Mutating a minibinder against a Methylobacterium PAS domain-containing protein

The target is a PAS domain-containing protein from an unclassified Methylobacterium, or possibly one domain of it.

Target sequence: MRIDINLRYRYCERRDLRRGTHRGSTMAASLRRPSRALPDLRSALKASGVVGTWRYDVPKALIAVSAPVARRLGLAPEAATRGLPLAAFVAALHRAGRARIQAAFEAAAERGGPFDLTLRARDGATRVSLRGRVARDPLGQPRQGDGIALAFGPDEDPEPQAIVNRMAEHAIALRILCADLRQPGLCAAVDDLMMEIGFELARQLEAGREGVPH

Starting minibinder: MSKAEKKAMREELIAMSEKQIKDKKEELKRRRAKGDDDDNDDEIESLEDQIRLLEAYLEFLKEMKAAL

Modelled complex:
């Protein structure tokens, strides 16, 4: 319902530019094209914070990252693009997160599926998120991970409102999962969490950063 | 937290959320009346996203039972 309205708004409703050119047969050709082109994929990815790509060869336990990602993580670009053993890749990262990161790759190697992992370079300040999937072969065995690497922009931390918006979205998803599992204790605990997140969401949306004091 | 306290908190949050939705819909209406520029279009999208999130969250709050 709302999605249909938004799709209609973006594609159909505001494209009156089809009327703006009145040259006969060229008018017909112009009416086929969108009046305002969407950004190309490369530009849209760059605007979204994408700085490169990654690949995980599960049977060989090799992690490859594109050269821009390697440079951000302090890795030698030639070796990192060919692929590093998982242990070597993890050893190049910030010490505090190594066990978590190794466990995440091992879990992906066992189960496959969606992958979203934030890495911290050895310097402790540079962060890169790896996002994508670990695909299974026809026998159901995880074989290869692929995806994009995201860097945080000039603000290394997201705005509080953006953080809370994401928390609210995750809380909704978590509550649905708890109901699917039919665990009343988890449902009650998540409901309590949802109330706390809800108050924080209301606070952040009210403050808005538009110069309205509380 | 007692059952009564949880119920009171939920009702408060529902009321706050309903007010915020109303206020943001009024702001959205004002911005749609201004005509098109890039900054205004971005703010319209932001308001639409905020309203959608609040409405989804409110649905769950209203369906939540005191015994949950």
């Amino acid at each position: 319902m709302r999605i249909d309205i938004n799709l209609r708004y973006r594609y159909c409703e505001r494209r009156d530019l089809r009327r703006g050119t009145h040259r006969g047969s060229t008018m017909a050709a112009s009416l086929r094209r969108p009046s305002r082109a969407l950004p190309d994929l490369r530009s849209a990815l760059k605007a979204s914070g994408v700085v490169g790509t990654w690949r995980y060869d599960v049977p060989k336990a090799l992690i490859a990252v594109s050269a821009p990602v390697a440079r951000r993580l302090g890795l030698a670009p030639e070796a990192a693009t060919r692929g590093l053993p998982l242990a070597a890749f993890v050893a190049a990262l910030h010490r505090a997160g190594r066990a978590r990161i190794q466990a995440a790759f091992e879990a992906a190697a066992e189960r496959g599926g969606p992958f979203d992992l934030t890495l911290r370079a050895r310097d402790g300040a540079t962060r890169v998120s790896l996002r994508g999937r670990v695909a299974r072969d026809p026998l159901g065995q995880p074989r290869q991970g692929d995806g994009i690497a995201l860097a945080f922009g000039p603000d290394e931390d997201p705005e509080p409102q953006a953080i809370v918006n994401r928390m609210a979205e995750h809380a909704i998803a978590l509550r649905i999962l708890c109901a699917d599992l039919r665990q009343p204790g988890l449902c009650a605990a998540v409901d309590d969490l949802m109330m706390e997140i809800g108050f924080e969401l209301a606070r952040q949306l009210e403050a808005g950063r538009e110069g309205v004091p509380h | 937290m007692s059952k009564a306290e949880k119920k009171a908190m939920r009702e408060e949050l529902i009321a706050m959320s309903e007010k915020q939705i109303k206020d943001k819909k009024e702001e959205l209406k004002r911005r749609r009346a201004k005509g098109d520029d890039d900054d205004n279009d971005d703010e319209i999208e932001s308001l639409e996203d905020q309203i959608r999130l609040l409405e989804a969250y409110l649905e769950f709050l209203k369906e939540m039972k005191a015994a949950l």

Every structure and outcome here reflects a prediction of the interface, and none is a laboratory measurement.

The first mutant, E45->Y in the binder's second helix, is disfavored by the calculation. The glutamate has no steady contact with the target, yet with tyrosine the binder can no longer be placed reliably. The contacts do not explain why.

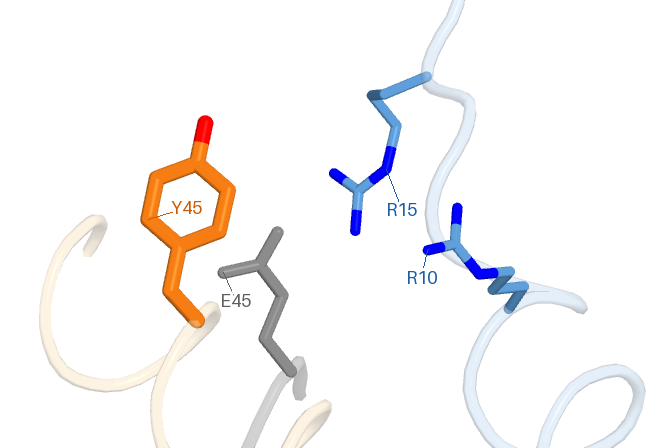
E45->Y with target R10 and R15, showing the old side chain in gray, the new one in orange and target residues in blue. Throughout, dashed lines are the polar contacts of just the one model drawn; a bond that most other predictions lack is treated as absent in the text.

With K6->R in the first helix, computed binding goes down. The lysine forms a salt bridge with target D192. Arginine keeps the charge but leaves the binding pose uncertain, so side-chain shape may matter too.

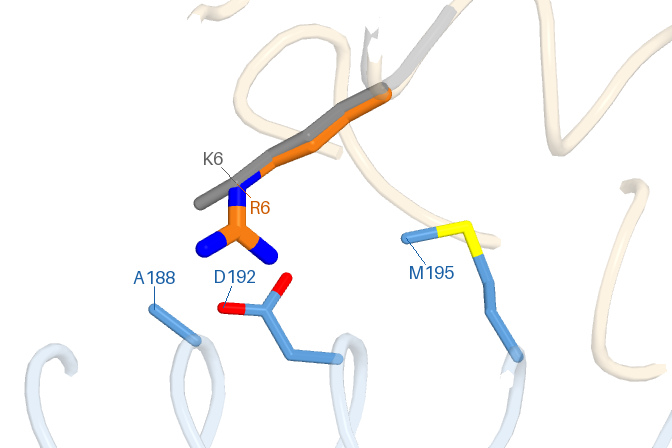
K6->R laid onto the earlier pose, with target A188, D192 and M195.

R10->L + L13->G + Q20->A, all in the first helix, leaves computed binding about level. Position 10 still rests on target M195, but position 13 goes from covering target M195, G198 and F199 to grazing F199, and position 20 loses its hydrogen bond to the target's A202 backbone. The binder shifts, and new contacts, including a salt bridge from its E63 to target R175, may compensate. The start remains the working design.

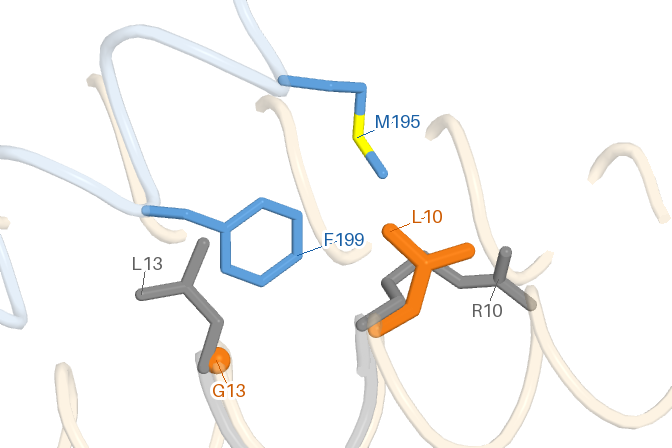
L13->G and R10->L with target M195 and F199, the old binder laid onto the new pose.

K24->R, farther along the first helix, is favored by the calculation and becomes the working design. The lysine lies against target L205, whereas arginine, in a shifted pose, hydrogen-bonds to that residue's backbone and touches target R209. These gains seem to outweigh bringing two positive charges together.

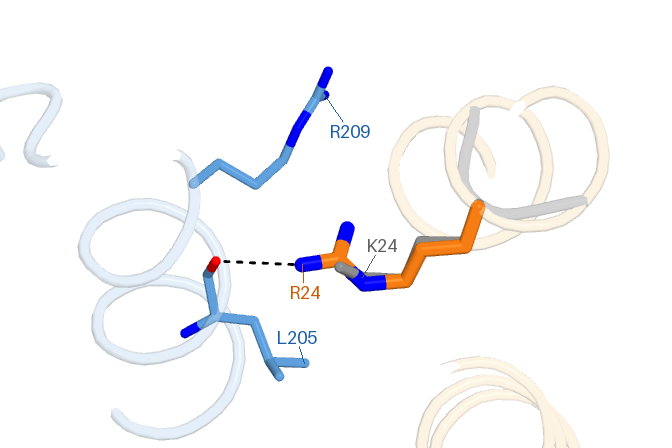
K24->R with target L205 and R209, the old binder laid onto the new pose.

E55->R in the second helix sends computed binding sharply down. The glutamate has no lasting target partner, and the mutant has no dependable pose. Reversing the charge may upset the binder's electrostatics, but no specific contact accounts for the drop.

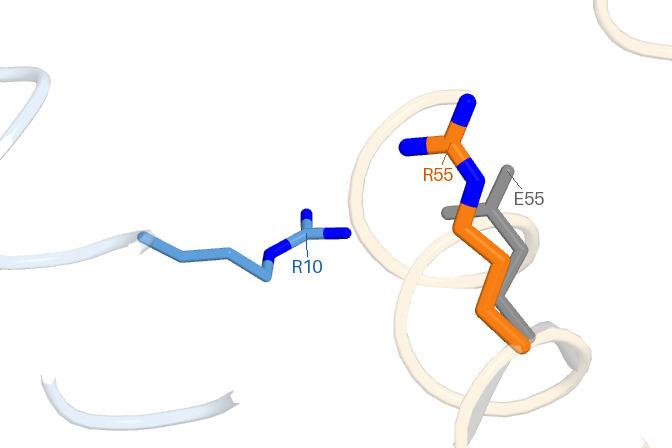
E55->R laid onto the earlier pose, with target R10.

R32->Y in the first helix makes little difference to computed binding and is not kept. The pose shifts, but neither side chain engages the target consistently.

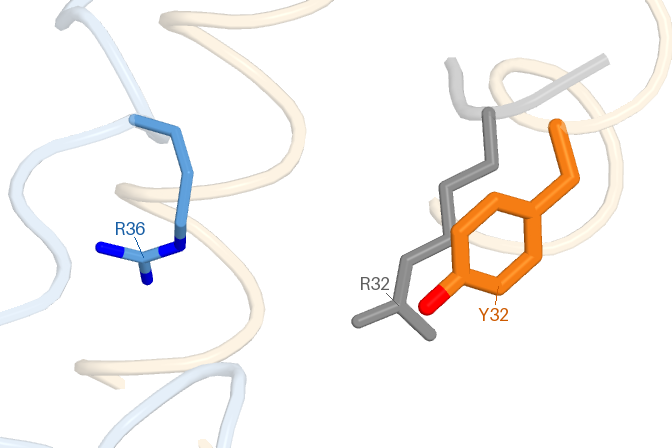
R32->Y with target R36.

With S17->F, midway along the first helix, computed binding goes up, and the mutation joins the working design. Serine makes no stable contact, while the phenyl ring reaches target G198 and L201 as the binder shifts. Glycine has no side chain, which plausibly leaves room for a ring, though that fit alone need not explain the gain.

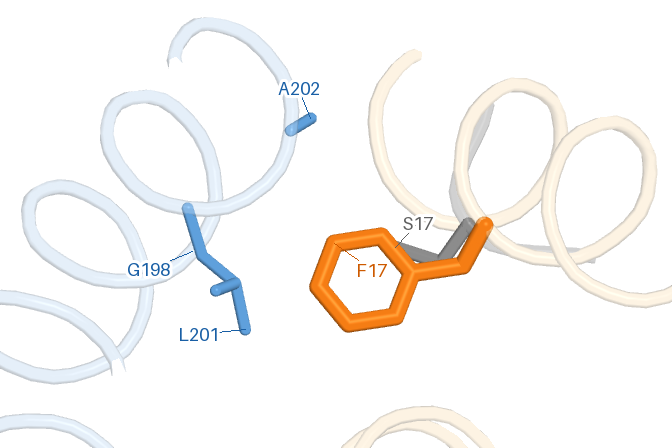
S17->F with target G198, L201 and A202.

M16->Y + E45->W + M64->H, spanning both helices, is disfavored by the calculation. The binder adopts a different pose, with position 16 leaving target F199 for A202, L205 and a hydrogen bond to E206. Position 45 loses the salt bridge it has by now formed with target R23, and position 64 keeps target D191 but loses M195. No single mutation can be blamed.

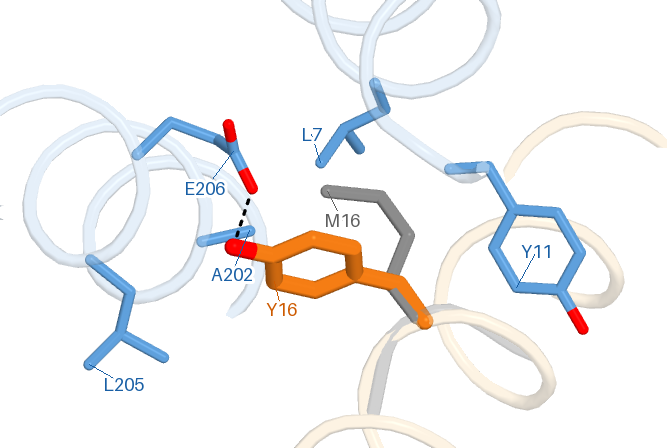
M16->Y with target A202, L205 and E206, the old binder laid onto the new pose.

After R52->E in the second helix, computed binding is essentially unchanged. Both side chains touch target Y11. Glutamate removes a like-charge encounter with target R15 and forms a salt bridge with target R18, but this tidier pairing brings no evident benefit, so the arginine stays.

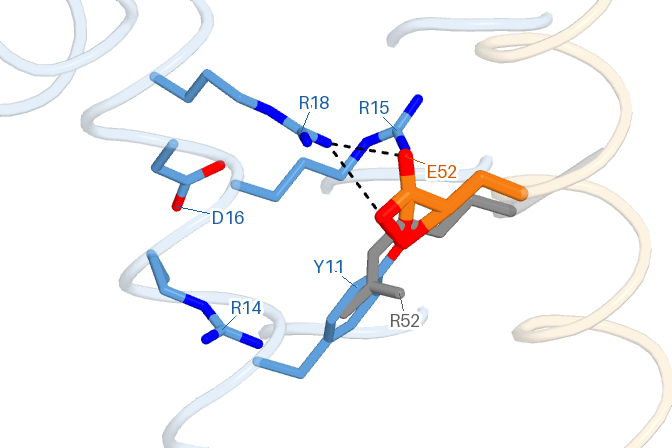
R52->E with target Y11, R15 and R18.

F17->D also leaves computed binding about where it was. The ring's contacts with target G198 and L201 vanish, but the shifted binder gains a salt bridge from D23 to target R209 and a hydrogen bond from Q50 to target Q161. These may offset the loss, so the ring appears dispensable. The working design keeps F17.

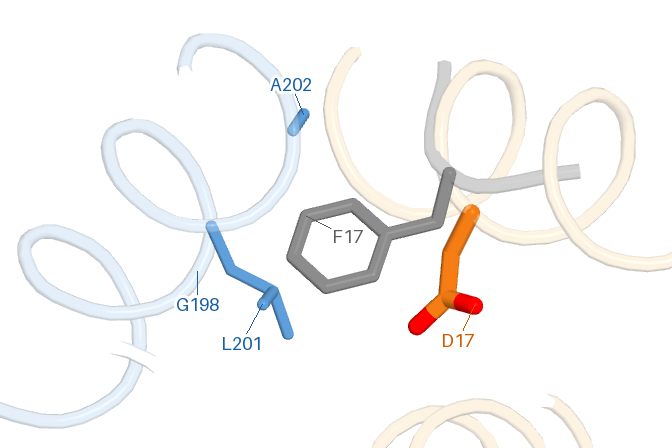
F17->D with target G198, L201 and A202.

R10->L, now on its own, is favored by the calculation and carried forward. Both residues lie against target M195, but nonpolar leucine probably suits methionine better. The pose adjusts, bringing binder M9 onto target M195 and binder M16 onto target A202, while the second helix gives up some packing. In the earlier triple mutant, the accompanying mutations may have masked this benefit.

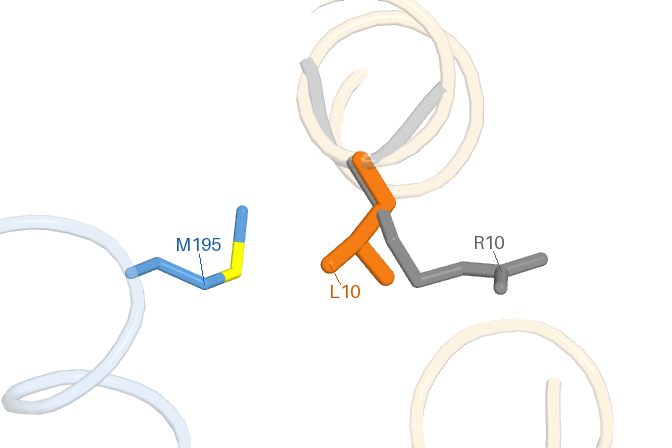
R10->L with target M195, the old binder laid onto the new pose.

With M9->L + D23->I + A56->L, computed binding goes up, and all three enter the working design. In the first helix, L9 keeps the contacts with target M195 and F199, while I23 replaces a salt bridge to target R209 with packing. In the second, position 56 moves from target Y11 to I172, a natural hydrophobic partner for leucine. Binder K19 also gains a salt bridge to target E206. The credit belongs to the set.

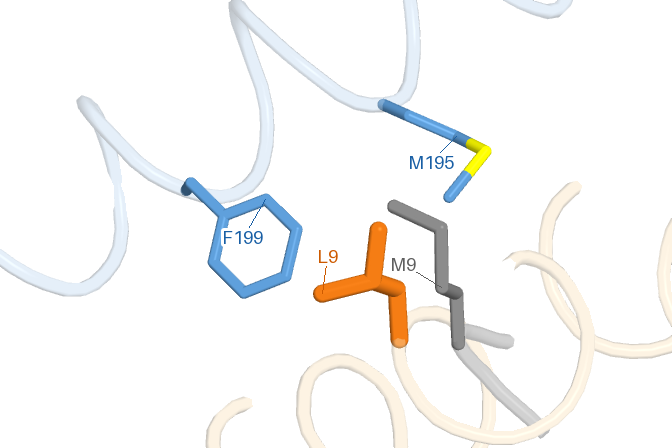
M9->L with target M195 and F199.

L13->A is strongly disfavored by the calculation. Leucine spans target M195, G198 and F199, whereas alanine reaches only F199, and the shifted binder loses contacts at positions 23 and 64. Glycine was tolerated here in an earlier design, alongside two other mutations, so the cost of a small residue probably depends on whether the interface can compensate.

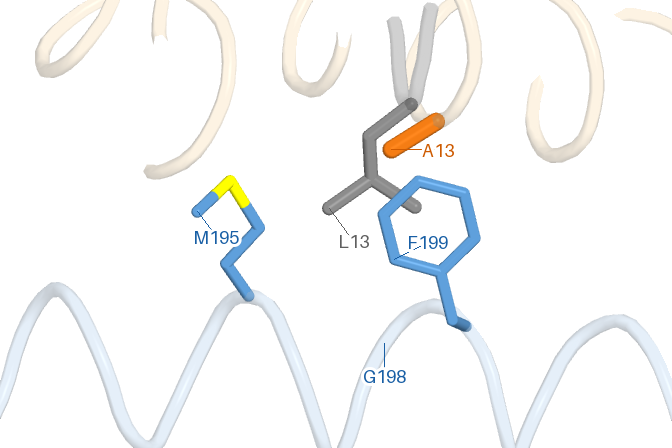
L13->A with target M195, G198 and F199.

Y57->S in the second helix takes computed binding far down. Tyrosine sits among target A168, I172, M194 and G198 and hydrogen-bonds to the M194 backbone. In a different pose, serine hydrogen-bonds to target Q161 and N165 and touches L201, apparently a poor substitute for the ring's broad packing.

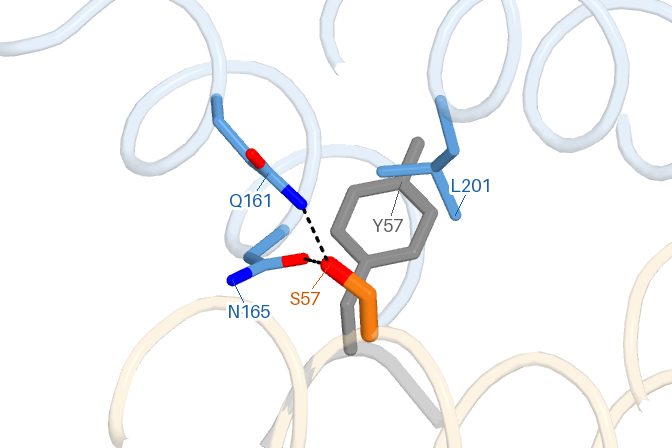
Y57->S with target Q161, N165 and L201, the old binder laid onto the new pose.

I23->Y + L56->W + E63->Y is heavily disfavored by the calculation. Beforehand, I23 meets target R209, L56 meets target I172, and E63 has no regular partner. With three new aromatic residues, no trustworthy pose emerges. Excess bulk is a possible cause, but their effects cannot be separated.

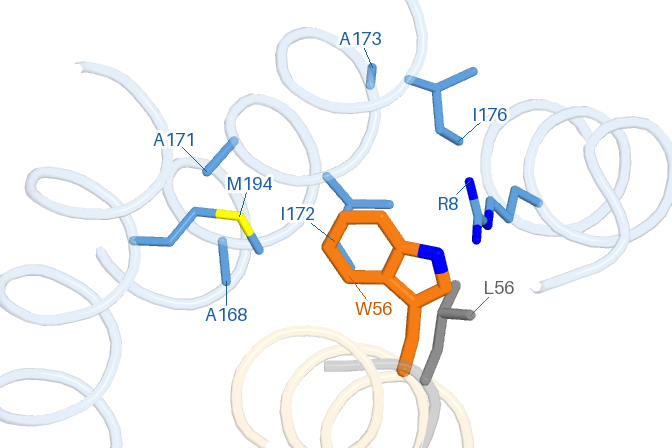
L56->W laid onto the earlier pose, with target residues including A168, I172 and I176.

With M16->E, computed binding goes down. Methionine covers target F199 and A202, while glutamate loses both and sits near the target's negatively charged E206. Lost packing and charge repulsion probably both contribute.

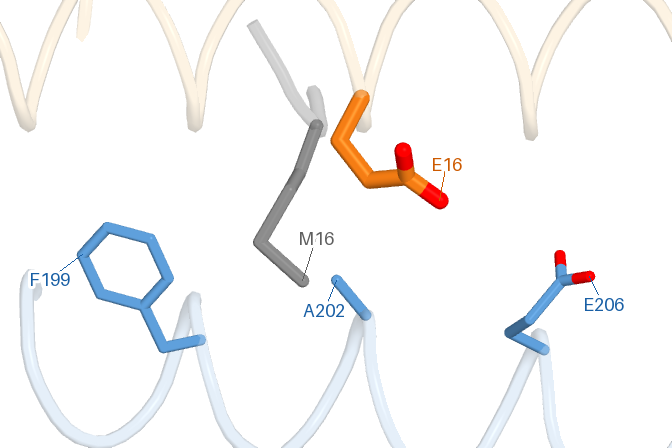
M16->E with target F199, A202 and E206.

The best design overall carries M9->L + R10->L + S17->F + D23->I + K24->R + A56->L. The calculation favors it over the start by a wide margin, and its interface is predicted with confidence.

Final sequence: MSKAEKKALLEELIAMFEKQIKIRKEELKRRRAKGDDDDNDDEIESLEDQIRLLELYLEFLKEMKAAL

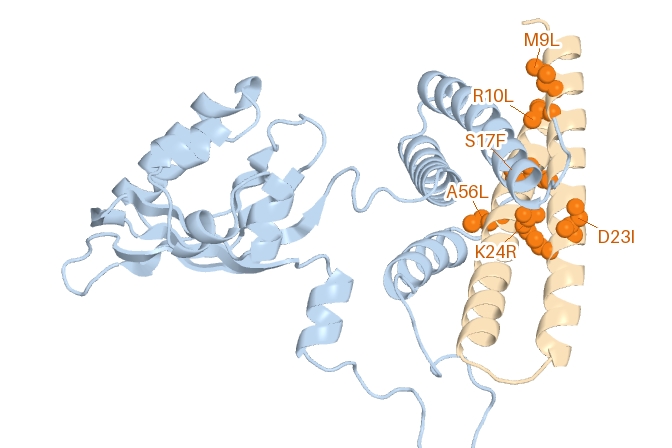
The final complex, with the target in pale blue, the binder in pale orange and side chains that differ from the start as orange spheres.

For this target, the predictions favor a largely hydrophobic face built from two helices. On the first, leucines at 9, 10 and 13 and methionine at 16 cover the target's M195, G198, F199 and A202. Phenylalanine fits at 17, though aspartate does about as well. On the second, Y57 supplies a ring and a backbone hydrogen bond at target M194, while L56, F60 and M64 extend the packing around target I172, I176 and M194. Among the charged positions, the calculation prefers lysine at 6, opposite target D192, and arginine at 24, beside target L205.

The predictions argue against shrinking binder L13 or Y57 in this interface, placing a negative charge at 16, or adding several aromatic residues at once. They also favor keeping binder E45 and E55, a reminder that a residue without a steady target contact is not necessarily free to change.